# Reading the interface of a minibinder against a Spirochaetaceae ferredoxin-type protein

The binder covered a surface of strands, loops and nearby helices on a 2Fe-2S ferredoxin-type domain-containing protein from Spirochaetaceae. This surface mixed acidic side chains with small hydrophobic patches and extended to the target's basic C-terminal end.

Target sequence: MLIEFVLNDEPTSVEVPAYKRLADVLREGFNLTGLRSACGKGYCGLCTVVLNEELVYSCMIPVFQIRGKSVQTIEGYAETEGFNDVFEGFKEAGVHLCDYCAPTRTLTTGILLDRYVRPDARQIEEILSSVKCNCTPYETLKKGILLTSQIRQKRLKS

Starting binder, a helical design of 67 residues: SIYRRILAMLRQAERDYKNAARILREVVRMLRKQLAYVRRQGEGTELDLPMIDHLFRKAKRVARLYQ

Computed backbone of the complex, before any changes:
Amino acid sequence: MLIEFVLNDEPTSVEVPAYKRLADVLREGFNLTGLRSACGKGYCGLCTVVLNEELVYSCMIPVFQIRGKSVQTIEGYAETEGFNDVFEGFKEAGVHLCDYCAPTRTLTTGILLDRYVRPDARQIEEILSSVKCNCTPYETLKKGILLTSQIRQKRLKS
Amino acid sequence: SIYRRILAMLRQAERDYKNAARILREVVRMLRKQLAYVRRQGEGTELDLPMIDHLFRKAKRVARLYQ
Repeated sequence: MLIEFVLNDEPTSVEVPAYKRLADVLREGFNLTGLRSACGKGYCGLCTVVLNEELVYSCMIPVFQIRGKSVQTIEGYAETEGFNDVFEGFKEAGVHLCDYCAPTRTLTTGILLDRYVRPDARQIEEILSSVKCNCTPYETLKKGILLTSQIRQKRLKS
Repeated sequence: SIYRRILAMLRQAERDYKNAARILREVVRMLRKQLAYVRRQGEGTELDLPMIDHLFRKAKRVARLYQ
């Protein structure tokens, strides 16, 4: 099946079986290894990408569902000002991510703040619980998100 | 391409509070013009319409940053 979509702001196409997992297409077909392949069953969240405007577990998305839509991975997000805000906010908070969760924690934080400039505690908890990794204490991650929000608000006002 | 130009404008709007509203209005105008062009060609095809939709969505997201 030929599938046409937008990948990290670039129009693209791929010919693959319709039910191939989006995670496998992105990692194997496009060498986008910033998303991790771990549980394969929608538990750990390390395969998270953006489909149109929603965070999805790419291991749970059959590739035919992306036709005519846009996909953003951490590689594409890394080109944005929002990524720079997350990097600086995590650095200021003392967030030290392992290599396995770092792309996912960065992407999900950035997208949360694109949706909610000043997220409340429930919104922060929901995004943090979507990724299963114990490398960084919960309160440190929460601090990182809040500092990122402040940095972004300050940048957007200057 | 027109799409790369619009992407660059949207990245500028993320950085430039003073001009963001003006830039976003121009992006919408350019996207509407491009959509009308694609429809007239009868080839509103495989990649143009997904890209136009993507850029409209991206413009909305950038506008939301300034709320």

All structures and effects here were computed rather than measured, so real binding may differ.

## Trial 1: P50I

P50I had a strongly negative predicted effect. Pro50, in the binder's third helix, had rested against the target's loop residue Gly68. With isoleucine, the binder could not be placed reliably, leaving no new contacts to explain the result.

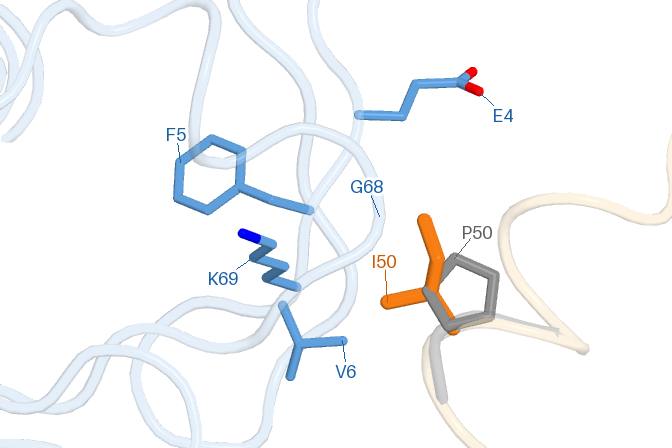
P50I overlaid on the earlier pose, with the old side chain gray, the new one orange, and target Glu4, Phe5, Val6, Gly68 and Lys69 blue. Only one of the repeated predictions is pictured each time, with dashes for its possible hydrogen bonds; the text goes by what most predictions agree on, which may be fewer bonds.

## Trial 2: L7F

For L7F, the predicted effect was sharply negative. Leu7 in the binder's first helix had lain against target Asp9, and the variant had no dependable binding position. The aromatic ring may have fitted poorly beside that loop.

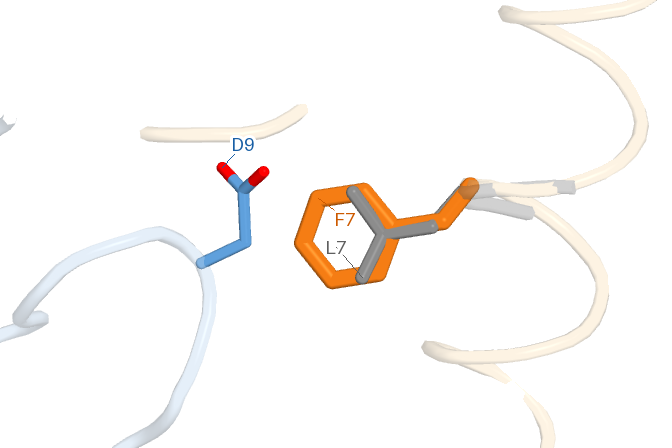
L7F beside target Asp9.

## Trial 3: P50H

P50H produced a large negative effect in the prediction. His50 kept the contact with target Gly68 and added Glu4, but the binder shifted. Its Arg57 stopped packing against target Asn52 and Glu53, and its Arg61 against target Asp114, so a local gain apparently cost contacts further along the helix.

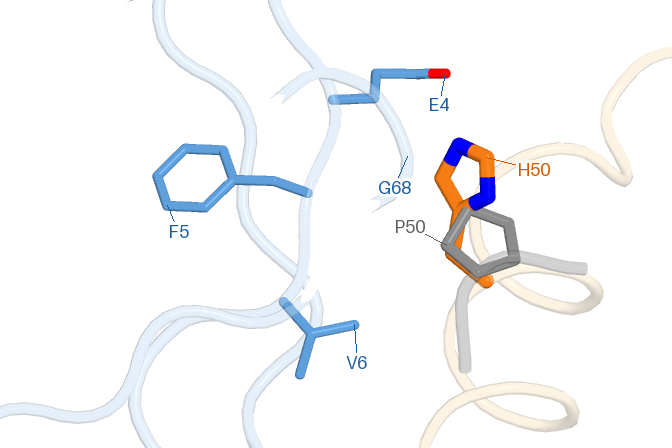
P50H with target Glu4, Phe5, Val6 and Gly68.

## Trial 4: R15A

The predicted effect of R15A was strongly negative. Arg15 in the binder's first helix had leaned on target Glu81, and no convincing arrangement emerged without it. Alanine has neither the reach nor the charge that probably suited this acidic partner.

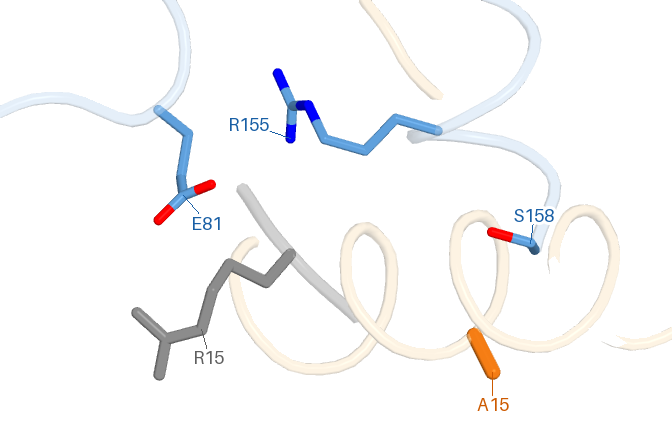
R15A overlaid on the earlier pose, near target Glu81, Arg155 and Ser158.

## Trial 5: L7N

With L7N, the predicted effect was heavily negative. Asparagine could in principle hydrogen-bond to target Asp9, yet the binder's placement became uncertain. Together with L7F, this suggested that both leucine's shape and its nonpolar surface mattered.

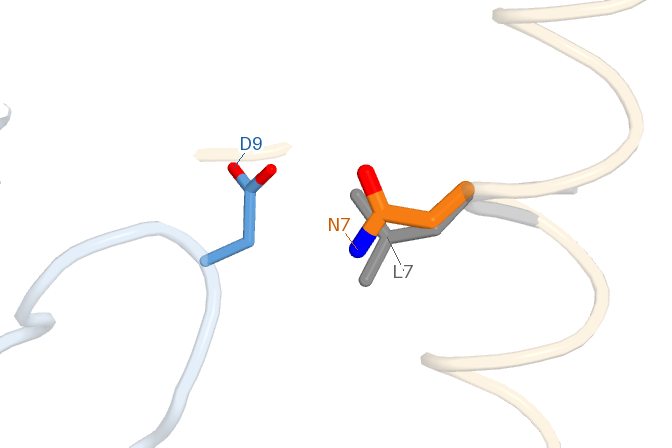
L7N next to target Asp9.

## Trial 6: L47I

L47I was about neutral in its predicted effect. Like leucine, Ile47 in the binder's third helix touched target Glu4 and Pro11, and it added packing against Phe5 and a backbone hydrogen bond to Glu4. Binder Glu46 lost its contact with the like-charged target Glu4. These plausible gains brought no clear advantage, and Leu47 stayed.

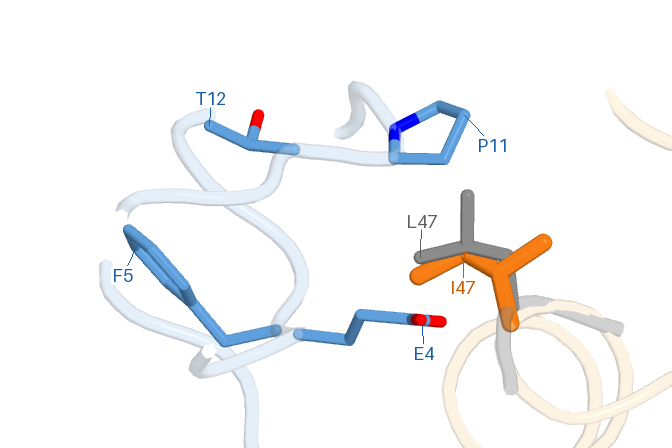
L47I among target Glu4, Phe5, Pro11 and Thr12.

## Trial 7: R57P

R57P gave a strongly negative predicted effect. Binder Arg57 had packed against target Asn52 and Glu53, forming a salt bridge with the latter, and the variant could not be positioned with confidence. Proline removed the charge and, lacking a backbone amide hydrogen, may also have disrupted the third helix.

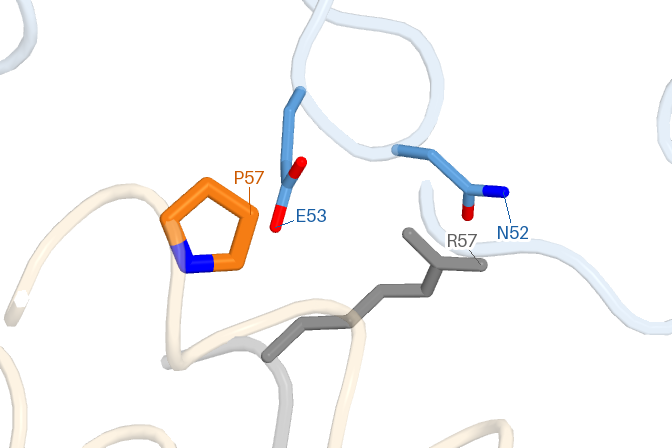
R57P overlaid on the earlier pose, beside target Asn52 and Glu53.

## Trial 8: L47K

The predicted effect of L47K was negative. Whereas leucine had packed against target Glu4 and Pro11, lysine only grazed Glu4, and binder Glu46 also lost contact with that residue. An opposite charge near the target's acidic strand apparently did not repay the lost packing here.

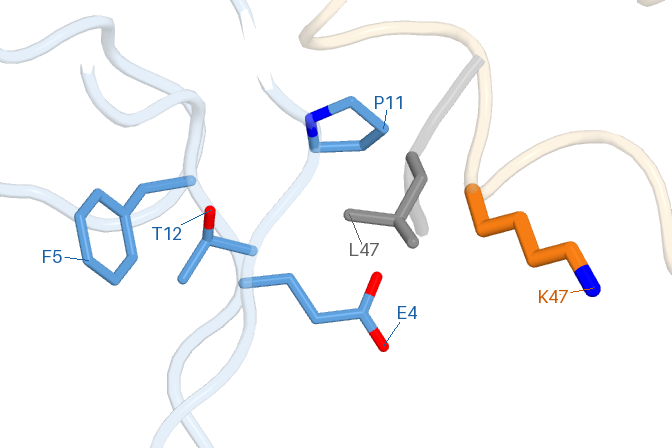
L47K with target Glu4, Phe5, Pro11 and Thr12.

## Trial 9: Y17R

Y17R had a positive predicted effect and became the running best. Tyr17 in the binder's second helix had contacted target Leu156 and Lys157, while arginine kept only Lys157. The salt bridge from binder Arg11 to target Asp9 also disappeared, as did the backbone hydrogen bond between binder Glu14 and target Arg155. These losses did not explain the improvement, though a flexible polar side chain might suit the end of the target's chain.

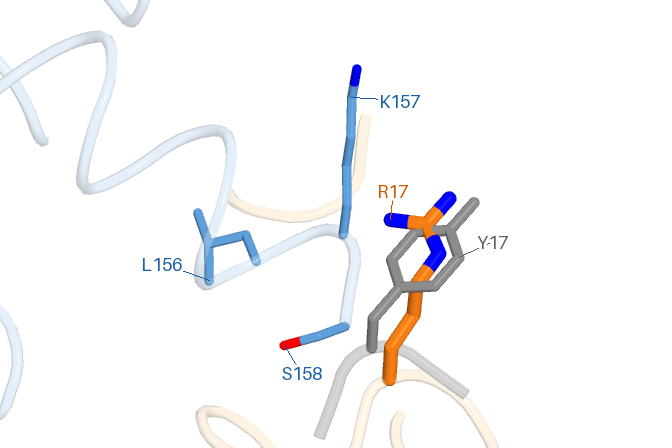
Y17R near target Leu156, Lys157 and Ser158.

## Trial 10: P50I

Added to the design carrying Y17R, P50I had a strongly negative predicted effect. Replacing the proline that sat against target Gly68 again left no trustworthy binding arrangement, so Arg17 had not made this change tolerable.

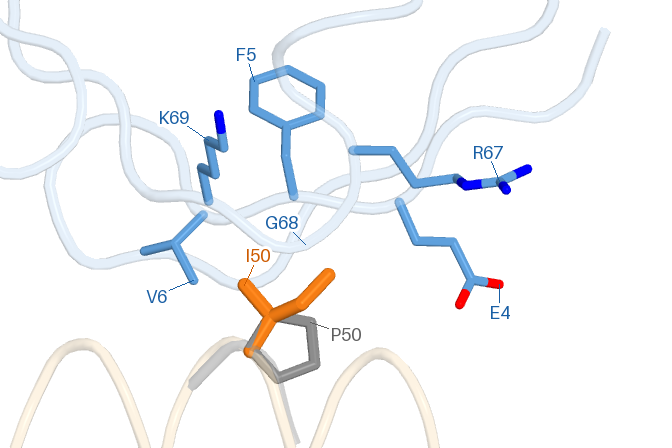
P50I overlaid on the earlier pose, with target Glu4, Phe5, Val6, Arg67, Gly68 and Lys69.

## Trial 11: L7R

For L7R, the predicted effect came out negative. Arg7 still lay against target Asp9, hydrogen-bonded to its backbone and formed a salt bridge with target Glu10. The added contacts did not account for the decline. One possibility was competition with binder Arg4, which already paired with that glutamate.

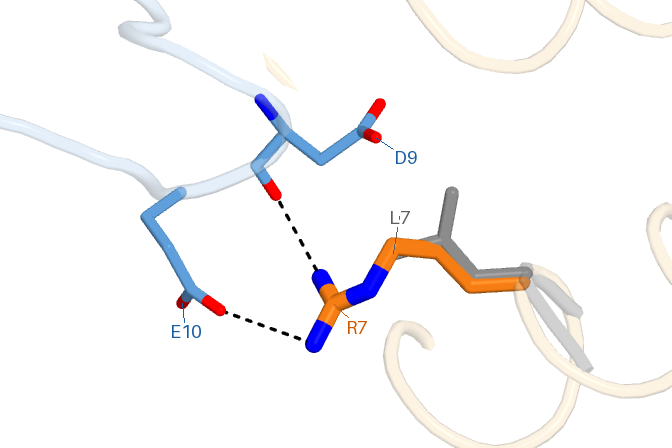
L7R beside target Asp9 and Glu10.

## Trial 12: L7M/Y66E

Together, L7M/Y66E had a large negative predicted effect. Met7 preserved the contact with target Asp9, but Glu66, near the binder's end, lost tyrosine's packing against target Leu156 and found no steady partner.

The binder also shifted. Its Tyr3 reached target Pro11 and the backbone of Asp9, its Arg17 moved from target Lys157 to Leu156, and its Leu47 came away from target Glu4. Losing a hydrophobic contact at position 66 was a plausible cause, but neither change was tried alone.

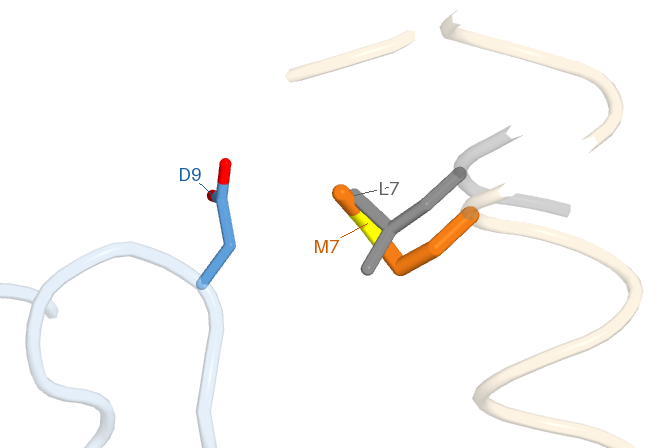
L7M next to target Asp9.

## Trial 13: L65M

The predicted effect of L65M was essentially neutral. Leucine and methionine both rested against target Leu156 from the end of the binder's third helix, suggesting some latitude in hydrophobic shape there. The running best kept Leu65.

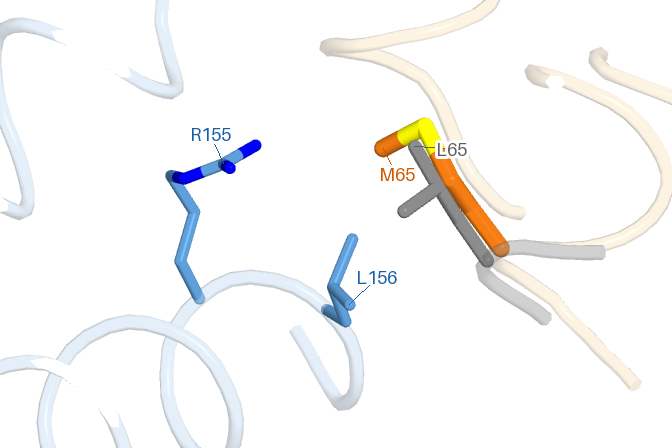
L65M with target Arg155 and Leu156.

## Trial 14: L47K/P50I

L47K/P50I had a positive predicted effect, and both changes joined Y17R in the running best. Lys47 gave up leucine's contact with target Pro11 but packed against Glu4 and hydrogen-bonded to Ser13. Ile50 retained target Gly68 and extended onto Glu4 and Phe5, while binder Arg57 lost its contact with target Asn52.

Separately, P50I had been strongly negative twice, and L47K had been negative on the starting design. This variant differed from trial 10 only by Lys47, so isoleucine's value depended on its neighbour. The positions lie about one helical turn apart, and lysine's hydrogen bond may have steadied an arrangement in which isoleucine could cover the target's strand.

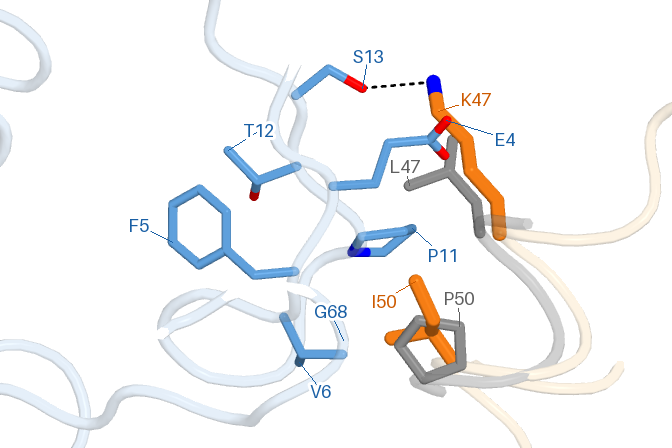
L47K/P50I with target Glu4, Phe5, Val6, Pro11, Thr12, Ser13 and Gly68.

## Trial 15: K58L/R61E

For K58L/R61E, the predicted effect was strongly negative. In the binder's third helix, Lys58 had formed a salt bridge with target Asp9, which leucine hardly reached. Arg61 had by now only brushed target Asp114, and Glu61 made similarly faint contact with target Glu53. Binder Arg11 regained its salt bridge to target Asp9, but that did not compensate. Removing positive charges and adding a negative one probably suited this acidic surface poorly, although each change's share was unresolved.

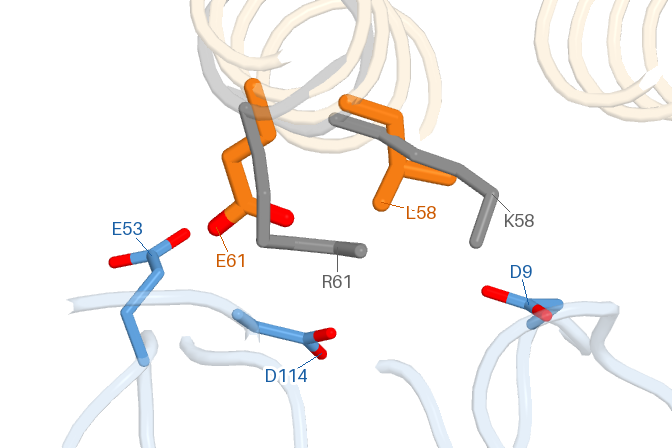
K58L/R61E near target Asp9, Glu53 and Asp114.

## Trial 16: R11K/R22K

R11K/R22K had a roughly neutral predicted effect and was not carried forward. Binder position 11 exchanged a glancing contact with target Asp9 for one with Glu79, while position 22 in the second helix had no consistent partner before or after. Both changes preserved charge at peripheral sites, which likely explained the tolerance.

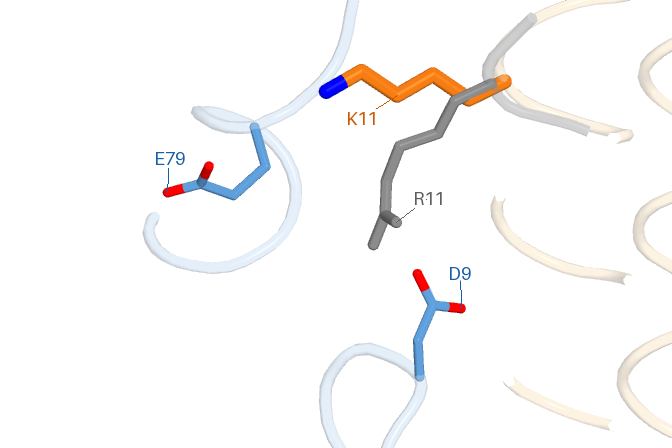
R11K with target Asp9 and Glu79.

## The resulting design

The overall best was the design from trial 14, carrying Y17R/L47K/P50I. Relative to the start, the predicted effect was strongly positive, and the interface was modelled with confidence.

Final sequence: SIYRRILAMLRQAERDRKNAARILREVVRMLRKQLAYVRRQGEGTEKDLIMIDHLFRKAKRVARLYQ

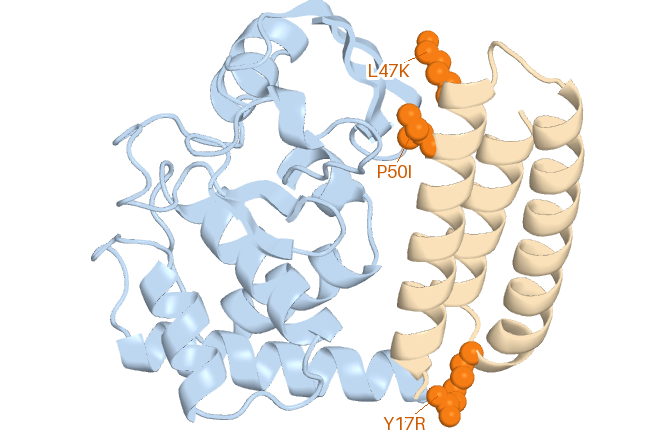
The whole final complex, with the target pale blue, the binder pale orange and the Y17R/L47K/P50I side chains as orange spheres.

## What this target wanted from a binder

Along the target's strands, the predictions favored binder Lys47 and Ile50 as a pair: a long hydrogen-bond donor reaching target Ser13, and a branched hydrophobic residue covering target Glu4, Phe5 and Gly68. Binder Met51 and His54 packed against target Val6, with the histidine also hydrogen-bonding to target Asp9 and Ser70, though neither position was varied.

Around the acidic patches, they favored long, positive side chains. Binder Arg4, Arg15, Arg57 and Lys58 formed salt bridges with target Glu10, Glu81, Glu53 and Asp9, respectively, with single changes supporting the importance of Arg15 and Arg57. Charge matching had limits, since leucine was preferred to arginine at binder position 7.

At the target's C-terminal end, they favored arginine over tyrosine at binder position 17. In the final model it touched target Lys157 and Ser158 and hydrogen-bonded to the backbone of Leu156, a residue also covered by the binder's hydrophobic Leu65 and Tyr66.

The predictions argued against replacing binder Leu7 with aromatic or polar residues, shortening Arg15, putting proline at 57, or introducing His50, Ile50 or Lys47 alone. They also disfavored both combinations that placed glutamate late in the binder's third helix.